Side-chain edits in a nanobody against an ArnR1-like protein

The target is an ArnR1-like winged helix-turn-helix domain-containing protein from Nitrososphaerota.

Target sequence: MLYRDRIYIIKDVILKLVEYGELNHTALVSFCGLNMTKHKALIEDLETKQLITRNQILVGKRAITIYKPSSKGIEFCKSILEPYENMFPRVVSGVR

Starting nanobody, numbered sequentially along the chain: QVQLQESGGGLVQPGGSLRLSCAASGFDFDYYSMSWVRQAPEKGLEWVSTISGRTGTTYYKDSVKGRFTVSRDNAKNTLYLQMNSLKPEDAAQYYCARGAFFDGGGWKISSDLRGQGTQVTVSS

In silico complex, binder last:
Amino acid sequence: MLYRDRIYIIKDVILKLVEYGELNHTALVSFCGLNMTKHKALIEDLETKQLITRNQILVGKRAITIYKPSSKGIEFCKSILEPYENMFPRVVSGVR
Amino acid sequence: QVQLQESGGGLVQPGGSLRLSCAASGFDFDYYSMSWVRQAPEKGLEWVSTISGRTGTTYYKDSVKGRFTVSRDNAKNTLYLQMNSLKPEDAAQYYCARGAFFDGGGWKISSDLRGQGTQVTVSS
């Protein structure tokens, strides 16, 4: 279990949604290396700030939560998060 | 507003080739993944291919892998699908879509807006 600064978690969430377009909750958590319980409040905060979009859809009898990127989240990545990581890279994520 | 306009469909013989185009506007095209989906008569929508905007990574339905090539020109906001070795089973209305839906086990159709599509017909 690797510790990751909150700002990098936020960037990973937004960019994974950009890469795929739409993810259900389980896929988002898995692809971003999150914990469903621990990071629930973070994901909700991103939705509240409109940095990501959350919708419910029906697949048969089940309601499935899907997440999408938002224009505001994309702009936040381009204007803030990408320049931040360029200046202050996260801890080495493998051999460089 | 997202707008997507497909073109390039037509009639082709088995084994033939077609190149589809999709002109996109109203969003930051180079950040978004883009997909092709298709619908044969009286069938549901079927995911065909996805290309990532930032990485350029491509994904294909198994039955088209090796025959179809998805590509994009971010300077022109245009998505392409080169279809070679066409088979009767490929005949369908082809749509471009922004993004795709990946649920951890497989690719699914995005809930986003699609254009009106372009018809591909394969017959002798």
């Amino acid at each position: 279990m690797l510790y990751r600064d909150r700002i990098y978690i936020i960037k990973d969430v937004i960019l994974k949604l950009v890469e795929y377009g739409e993810l259900n909750h389980t896929a988002l958590v898995s692809f971003c290396g999150l914990n469903m319980t621990k990071h629930k409040a973070l994901i909700e905060d991103l939705e509240t700030k409109q940095l990501i979009t959350r919708n419910q859809i029906l697949v048969g009898k089940r309601a499935i939560t899907i997440y999408k990127p938002s224009s505001k989240g994309i702009e936040f990545c381009k204007s803030i998060l990408e320049p931040y990581e360029n200046m202050f890279p996260r801890v080495v994520s493998g051999v460089r | 507003q997202v707008q997507l306009q497909e073109s390039g469909g037509g009639l082709v013989q088995p084994g033939g080739s077609l190149r589809l185009s999709c002109a996109a506007s109203g969003f930051d095209f180079d950040y978004y993944s883009m997909s092709w989906v298709r619908q044969a008569p009286e069938k549901g929508l079927e995911w065909v291919s996805t290309i990532s905007g930032r990485t350029g990574t491509t994904y294909y339905k198994d039955s088209v892998k090796g025959r179809f090539t998805v590509s994009r020109d971010n300077a022109k906001n245009t998505l392409y699908l080169q279809m070679n070795s066409l088979k009767p089973e490929d005949a369908a209305q082809y749509y471009c879509a922004r993004g795709a839906f990946f649920d951890g086990g497989g690719w699914k159709i995005s809930s986003d807006l699609r254009g009106q599509g372009t018809q591909v017909t394969v017959s002798s």

The structures and binding effects described here, however plausible, are computed rather than measured.

1. The first edit is S to H at position 111 in CDR3, where serine hydrogen-bonds to target E22 through both backbone and side chain. With this edit, binding would probably improve. Histidine keeps both bonds and also rests against target E22, I57 and I66, so its ring likely adds packing without giving up polar contact. This mutant becomes the current lead.

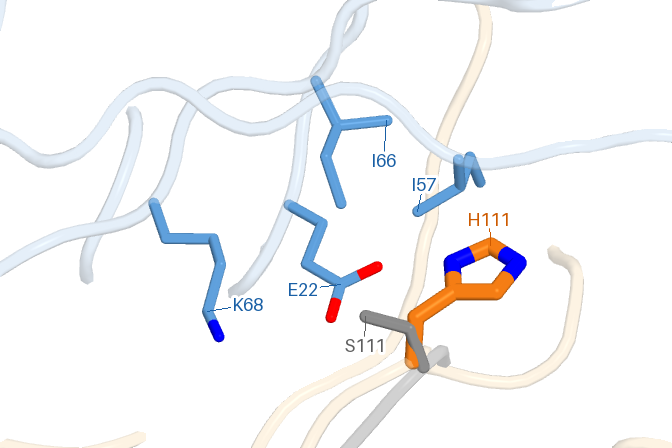
S to H at position 111, with the old side chain gray, the new one orange, and target E22, I57, I66 and K68 blue. Here and below, any dashes link polar atoms that lie close in one sampled model; the text goes by what most predictions agree on, which may be fewer bonds.

2. This mutant combines W to L at position 107 with H to S at position 111, both in CDR3. The tryptophan lies against target Y20, and the histidine against E22, I57 and I66. Carrying both edits, the binder is predicted to bind far worse than the current lead. No reliable bound arrangement emerges. Since only position 107 differs from the starting nanobody, losing its aromatic ring probably contributes.

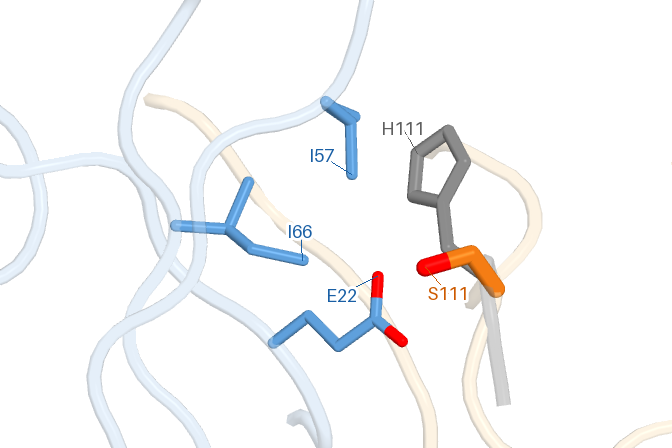
H to S at position 111 near target E22, I57 and I66, with the mutant laid onto the earlier design's pose.

3. The edits are Y to Q at position 32 in CDR1 and T to I at position 57 in CDR2. The tyrosine touches target I74, while the threonine only grazes E19. Predicted binding is about equal to that of the current lead, which stays. Binder Q32 finds no lasting partner and binder I57 remains peripheral, suggesting that neither original side chain contributes much.

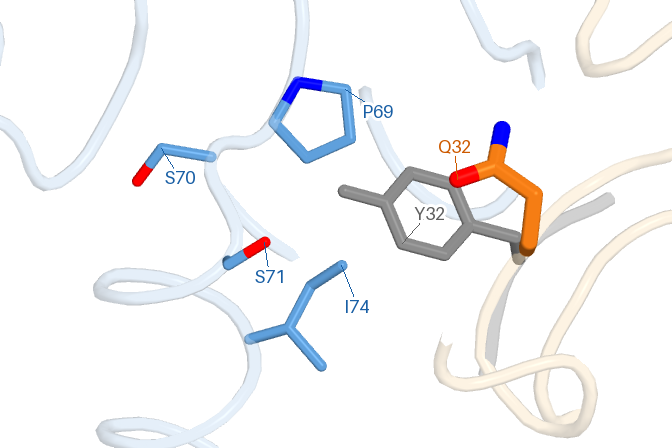
Y to Q at position 32, beside target P69, S70, S71 and I74.

4. Next come Y to R at position 59 in CDR2 and F to Y at position 101 in CDR3. Y59 hydrogen-bonds to target E19, and F101 covers target E22, L23, N24, I64 and I66. If both edits were made, binding would probably be stronger. R59 forms a salt bridge with target E19, while Y101 keeps the ring's contacts except I64. Charge pairing could explain the gain, as could a better-seated CDR3, since binder F102 picks up target L23. Neither edit is tested alone, and both enter the current lead.

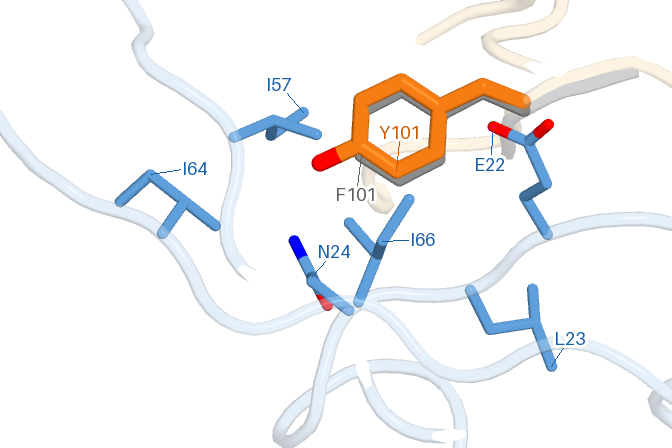
F to Y at position 101, among target E22, L23, N24, I57, I64 and I66.

5. The edit is D to G at position 112 in CDR3, whose backbone hydrogen-bonds to target E22. With glycine here, the binder is expected to be greatly impaired relative to the current lead. G112 makes no stable contact, and binder S52 loses its bond to target E19. Glycine could in principle make the same backbone bond, so the likely problem is a loop too flexible to hold it in place.

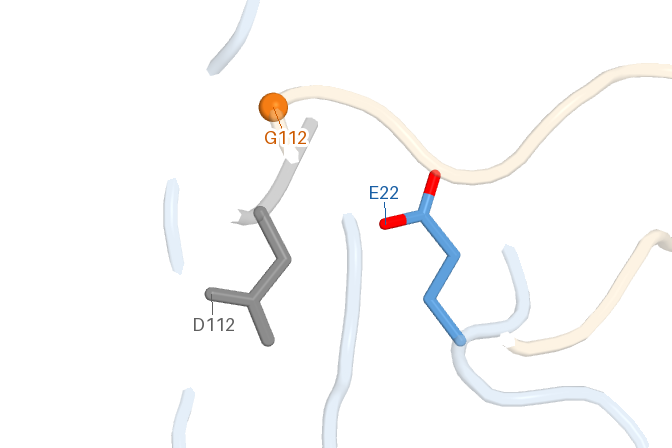
D to G at position 112, next to target E22.

6. This mutant has D to L at position 103, a CDR3 residue whose backbone bonds to target N24. Modelled binding is far below that of the current lead. Leucine merely brushes target N24 and I64, and binder A100 and F102 both lose their backbone bonds to target E22. The aspartate may support the loop shape that lines up the two backbones.

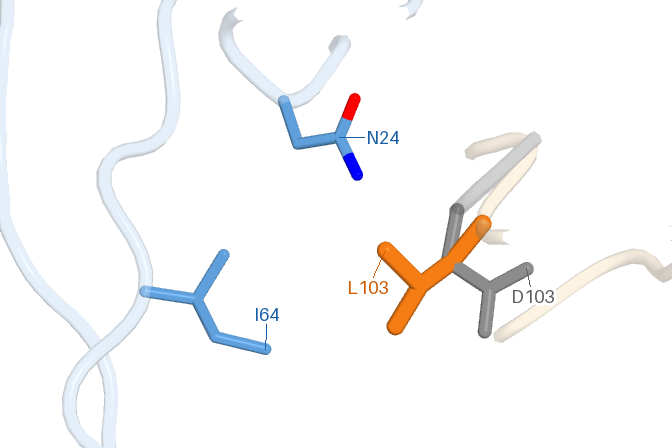
D to L at position 103, with target N24 and I64.

7. Here D to E at position 28 in CDR1 accompanies S to Y at position 52 in CDR2. D28 forms a salt bridge with target K78, and S52 hydrogen-bonds to target E19. These edits would probably compromise binding. The nanobody shifts, and both polar interactions give way to simple packing, E28 against target I74 and Y52 against target E19. Keeping the charge evidently does not guarantee keeping a salt bridge, though either larger residue could cause the decline.

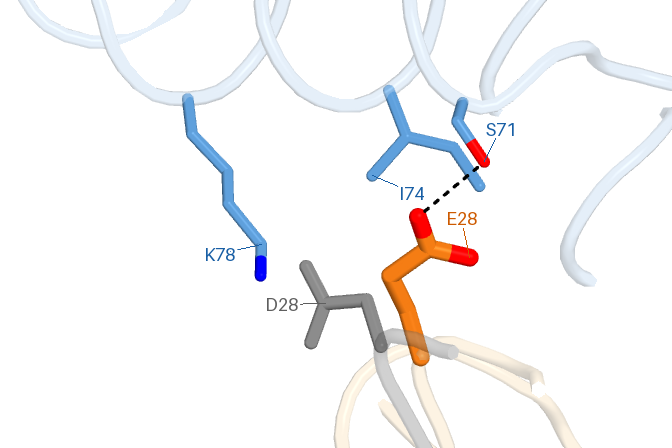
D to E at position 28, near target S71, I74 and K78.

8. The edit is H to I at position 111, where histidine bonds to target E22 and leans on I57 and I66. Carrying isoleucine, the binder is predicted to be much weaker than the current lead. I111 holds no persistent contact, even with the target's isoleucines, and binder S52 and T55 lose their bonds to target E19. Unlike serine and histidine, this side chain cannot hydrogen-bond, which likely makes it a poor neighbour for glutamate.

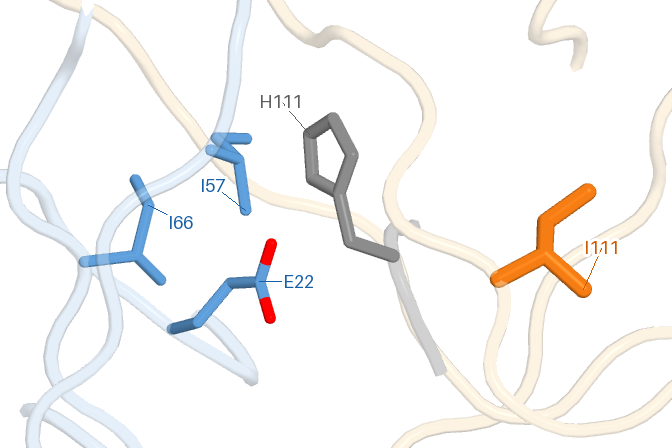
H to I at position 111, with target E22, I57 and I66.

9. This mutant pairs W to F at position 107 with I to P at position 109, both in CDR3. W107 sits against target Y20, whereas I109 has no regular partner. Computed binding is better than that of the current lead. F107 keeps the aromatic contact, P109 stays off the target, and binder S110 trades its hydrogen bond to target E22 for packing. The contacts do not explain the gain, though proline may stiffen the loop or the smaller ring may fit better. Both edits carry forward.

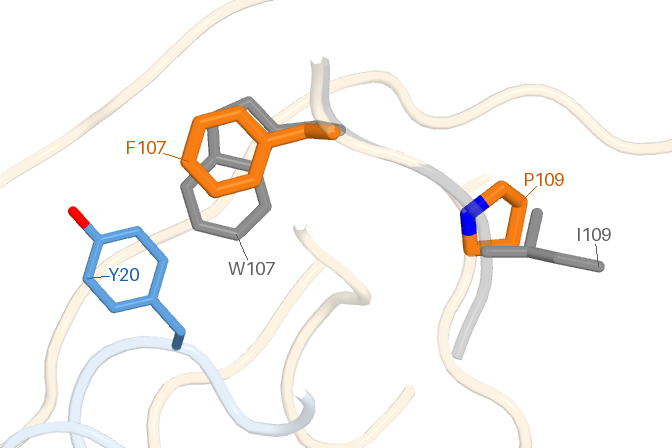
W to F at position 107 and I to P at position 109, with target Y20.

10. The edit is A to S at position 100 in CDR3, whose backbone pairs with those of target Y20 and E22. If it were made, binding would probably suffer badly. The nanobody moves, with S100 bonding to the backbone of target E19 instead and touching Y20, while binder Y101 leaves target E22. Even one added hydroxyl seems enough to disturb this close backbone pairing.

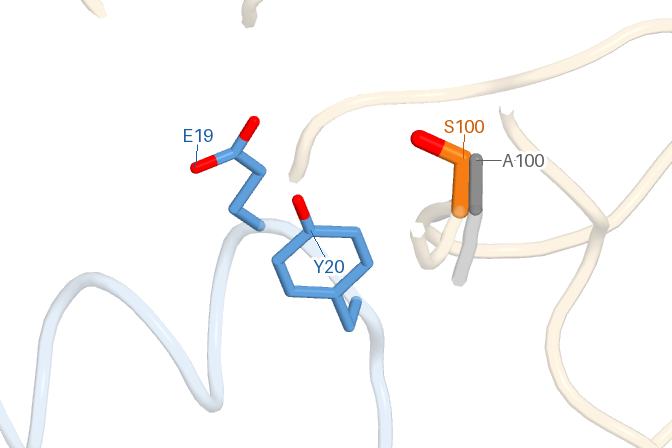
A to S at position 100 near target E19 and Y20, with the old binder laid onto the new pose.

11. The edits are D to Q at position 28 and S to K at position 110 in CDR3. D28 pairs with target K78, and S110 rests on target E22. With both, the binder falls far behind the current lead in predicted binding. Neutral Q28 touches target I74 in place of the salt bridge, and K110 hardly meets target E22 despite the opposite charge. Binder Y101 also loses target L23 and N24. Lost charge pairing, added bulk or both may be responsible.

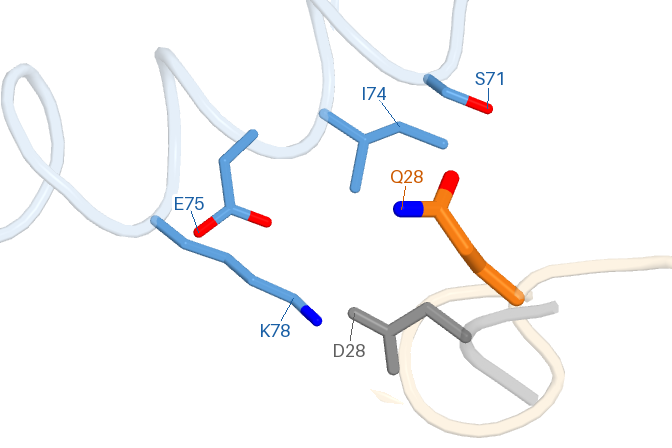
D to Q at position 28, beside target S71, I74, E75 and K78.

12. This mutant has only S to Y at position 110, again replacing the serine against target E22. Expected binding is far poorer than that of the current lead. Tyrosine still touches that glutamate, but binder H111 stops packing against it and binder Y101 loses target N24. A large residue here probably displaces its neighbours, which would also fit the lysine result.

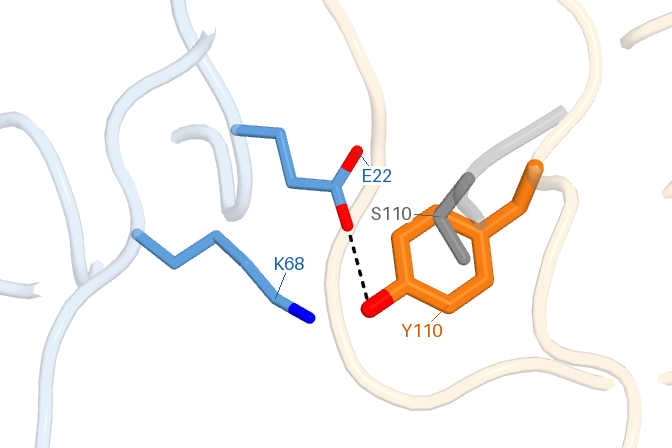
S to Y at position 110, with target E22 and K68.

13. The edit is S to L at position 52, where serine hydrogen-bonds to target E19. With leucine, binding would probably weaken. L52 only skims the glutamate, and binder S33 loses its bond to the backbone of target V18. Together with the earlier tyrosine, this suggests that the site prefers a small hydrogen-bond donor.

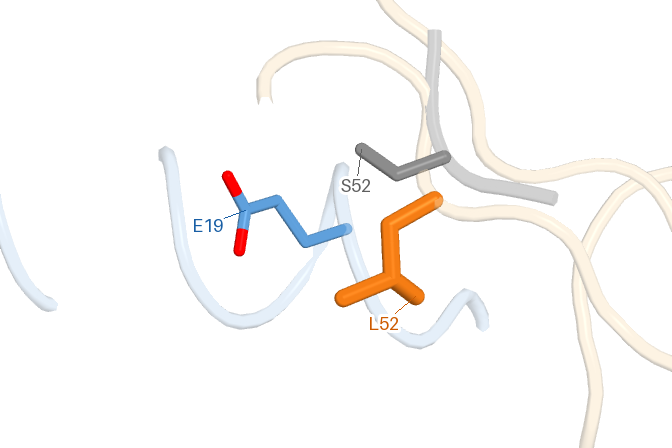
S to L at position 52, next to target E19.

14. Here S to M at position 52 comes with G to L at position 99 in CDR3. The serine bonds to target E19, and the glycine lightly touches target Y20 and G21. Carrying this pair, the binder is predicted to be severely impaired beside the current lead. There is no dependable pose from which to read contacts. Crowding near the target loop is plausible, but the edits cannot be separated.

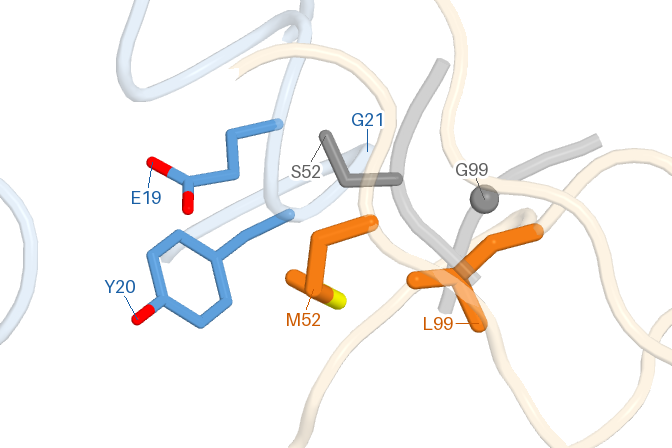
S to M at position 52 and G to L at position 99, with target E19, Y20 and G21.

15. The edits are F to R at position 107 and H to S at position 111. F107 contacts target Y20, while H111 bonds to target E22 and touches I57. Modelled binding is much worse than that of the current lead. In a shifted pose, R107 hydrogen-bonds to target Y20 and reaches F31, but S111 disengages and binder S33 and S52 lose their hydrogen bonds. Either ring, or both, may help hold the nanobody in position.

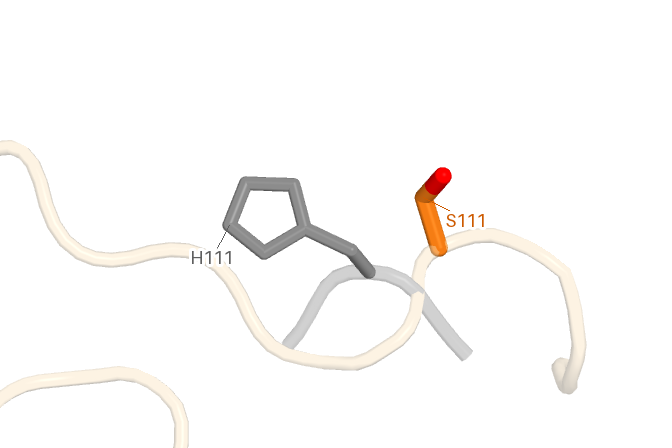
H to S at position 111, with the old binder laid onto the new pose and no target residue near enough to draw.

16. This mutant joins Y to F at position 101 with D to P at position 103. Y101 covers target E22, L23, N24 and I66, and the D103 backbone bonds to target N24. Together, the edits would probably weaken binding greatly. The pose changes, leaving F101 just brushing target Y20 and P103 without a stable partner. Phenylalanine sits well at 101 in earlier designs, so the likelier cause is proline, which restricts the backbone and lacks an amide hydrogen.

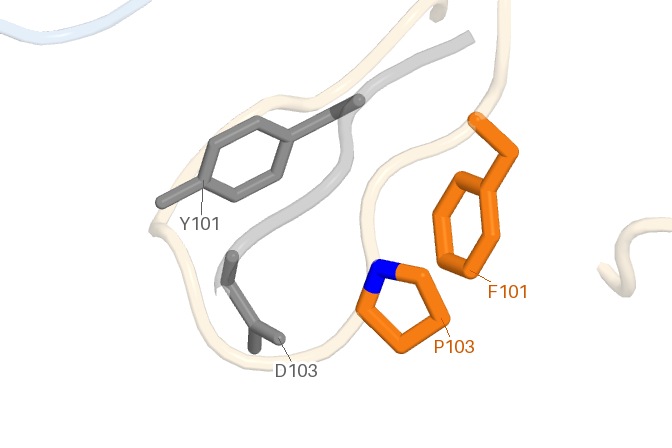
Y to F at position 101 and D to P at position 103, with the old binder laid onto the new pose and no target residue within drawing range.

17. The edits are R to Y at position 59 and F to I at position 102 in CDR3. In the current lead, R59 no longer pairs with target E19 and only grazes Y20. F102 lies against target Y20, L23 and F31 and bonds to the E22 backbone. With both edits, the binder is essentially unchanged in predicted binding, so the current lead stays. Y59 bonds to target E19 and touches Y20, while I102 keeps the old contacts and adds a backbone bond to target N24. This patch may need hydrophobic bulk more than aromaticity, although the edits could offset each other.

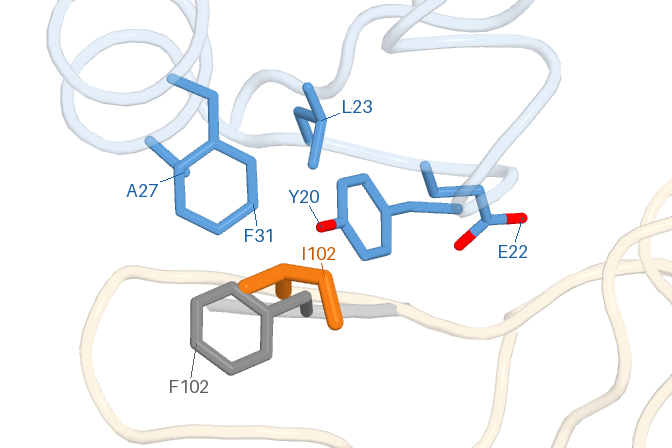
F to I at position 102, among target Y20, E22, L23, A27 and F31.

The best design is mutant 9, predicted to bind far better than the start. It carries Y to R at position 59, F to Y at position 101, W to F at position 107, I to P at position 109 and S to H at position 111.

Final sequence: QVQLQESGGGLVQPGGSLRLSCAASGFDFDYYSMSWVRQAPEKGLEWVSTISGRTGTTRYKDSVKGRFTVSRDNAKNTLYLQMNSLKPEDAAQYYCARGAYFDGGGFKPSHDLRGQGTQVTVSS

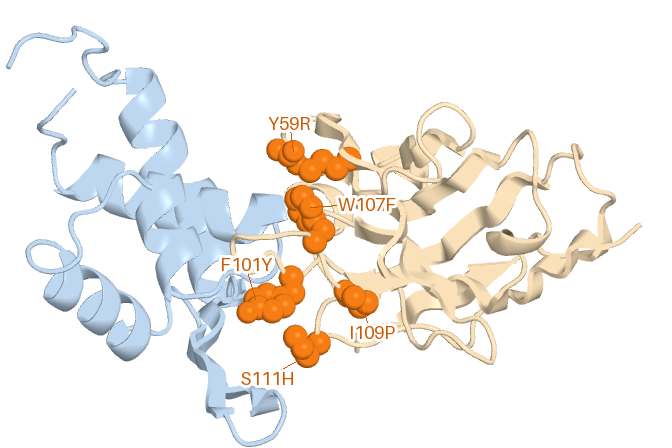
The whole final complex, with the target pale blue, the binder pale orange and side chains that differ from the start as orange spheres.

The predictions favor a CDR3 whose backbone pairs with the target from Y20 to N24. That means keeping alanine at binder position 100 and aspartates at 103 and 112, probably for loop shape. Around this core, they favor an aromatic ring at 101, a hydrophobic residue at 102 against target Y20, L23 and F31, and an aromatic ring at 107, best seen as phenylalanine alongside proline at 109. Histidine suits 111 because it can both bond to target E22 and pack against target I57.

Outside CDR3, the favored design has small polar residues at binder 33, 52 and 55 around target E19, D28 paired with target K78, and Y31 and R54 engaging target E82. Binder positions 32, 57 and 59 appear more forgiving. The predictions argue against bulk at 52 or 110, a purely hydrophobic side chain at 111, and assuming that a residue is free to change just because it meets the target through its backbone.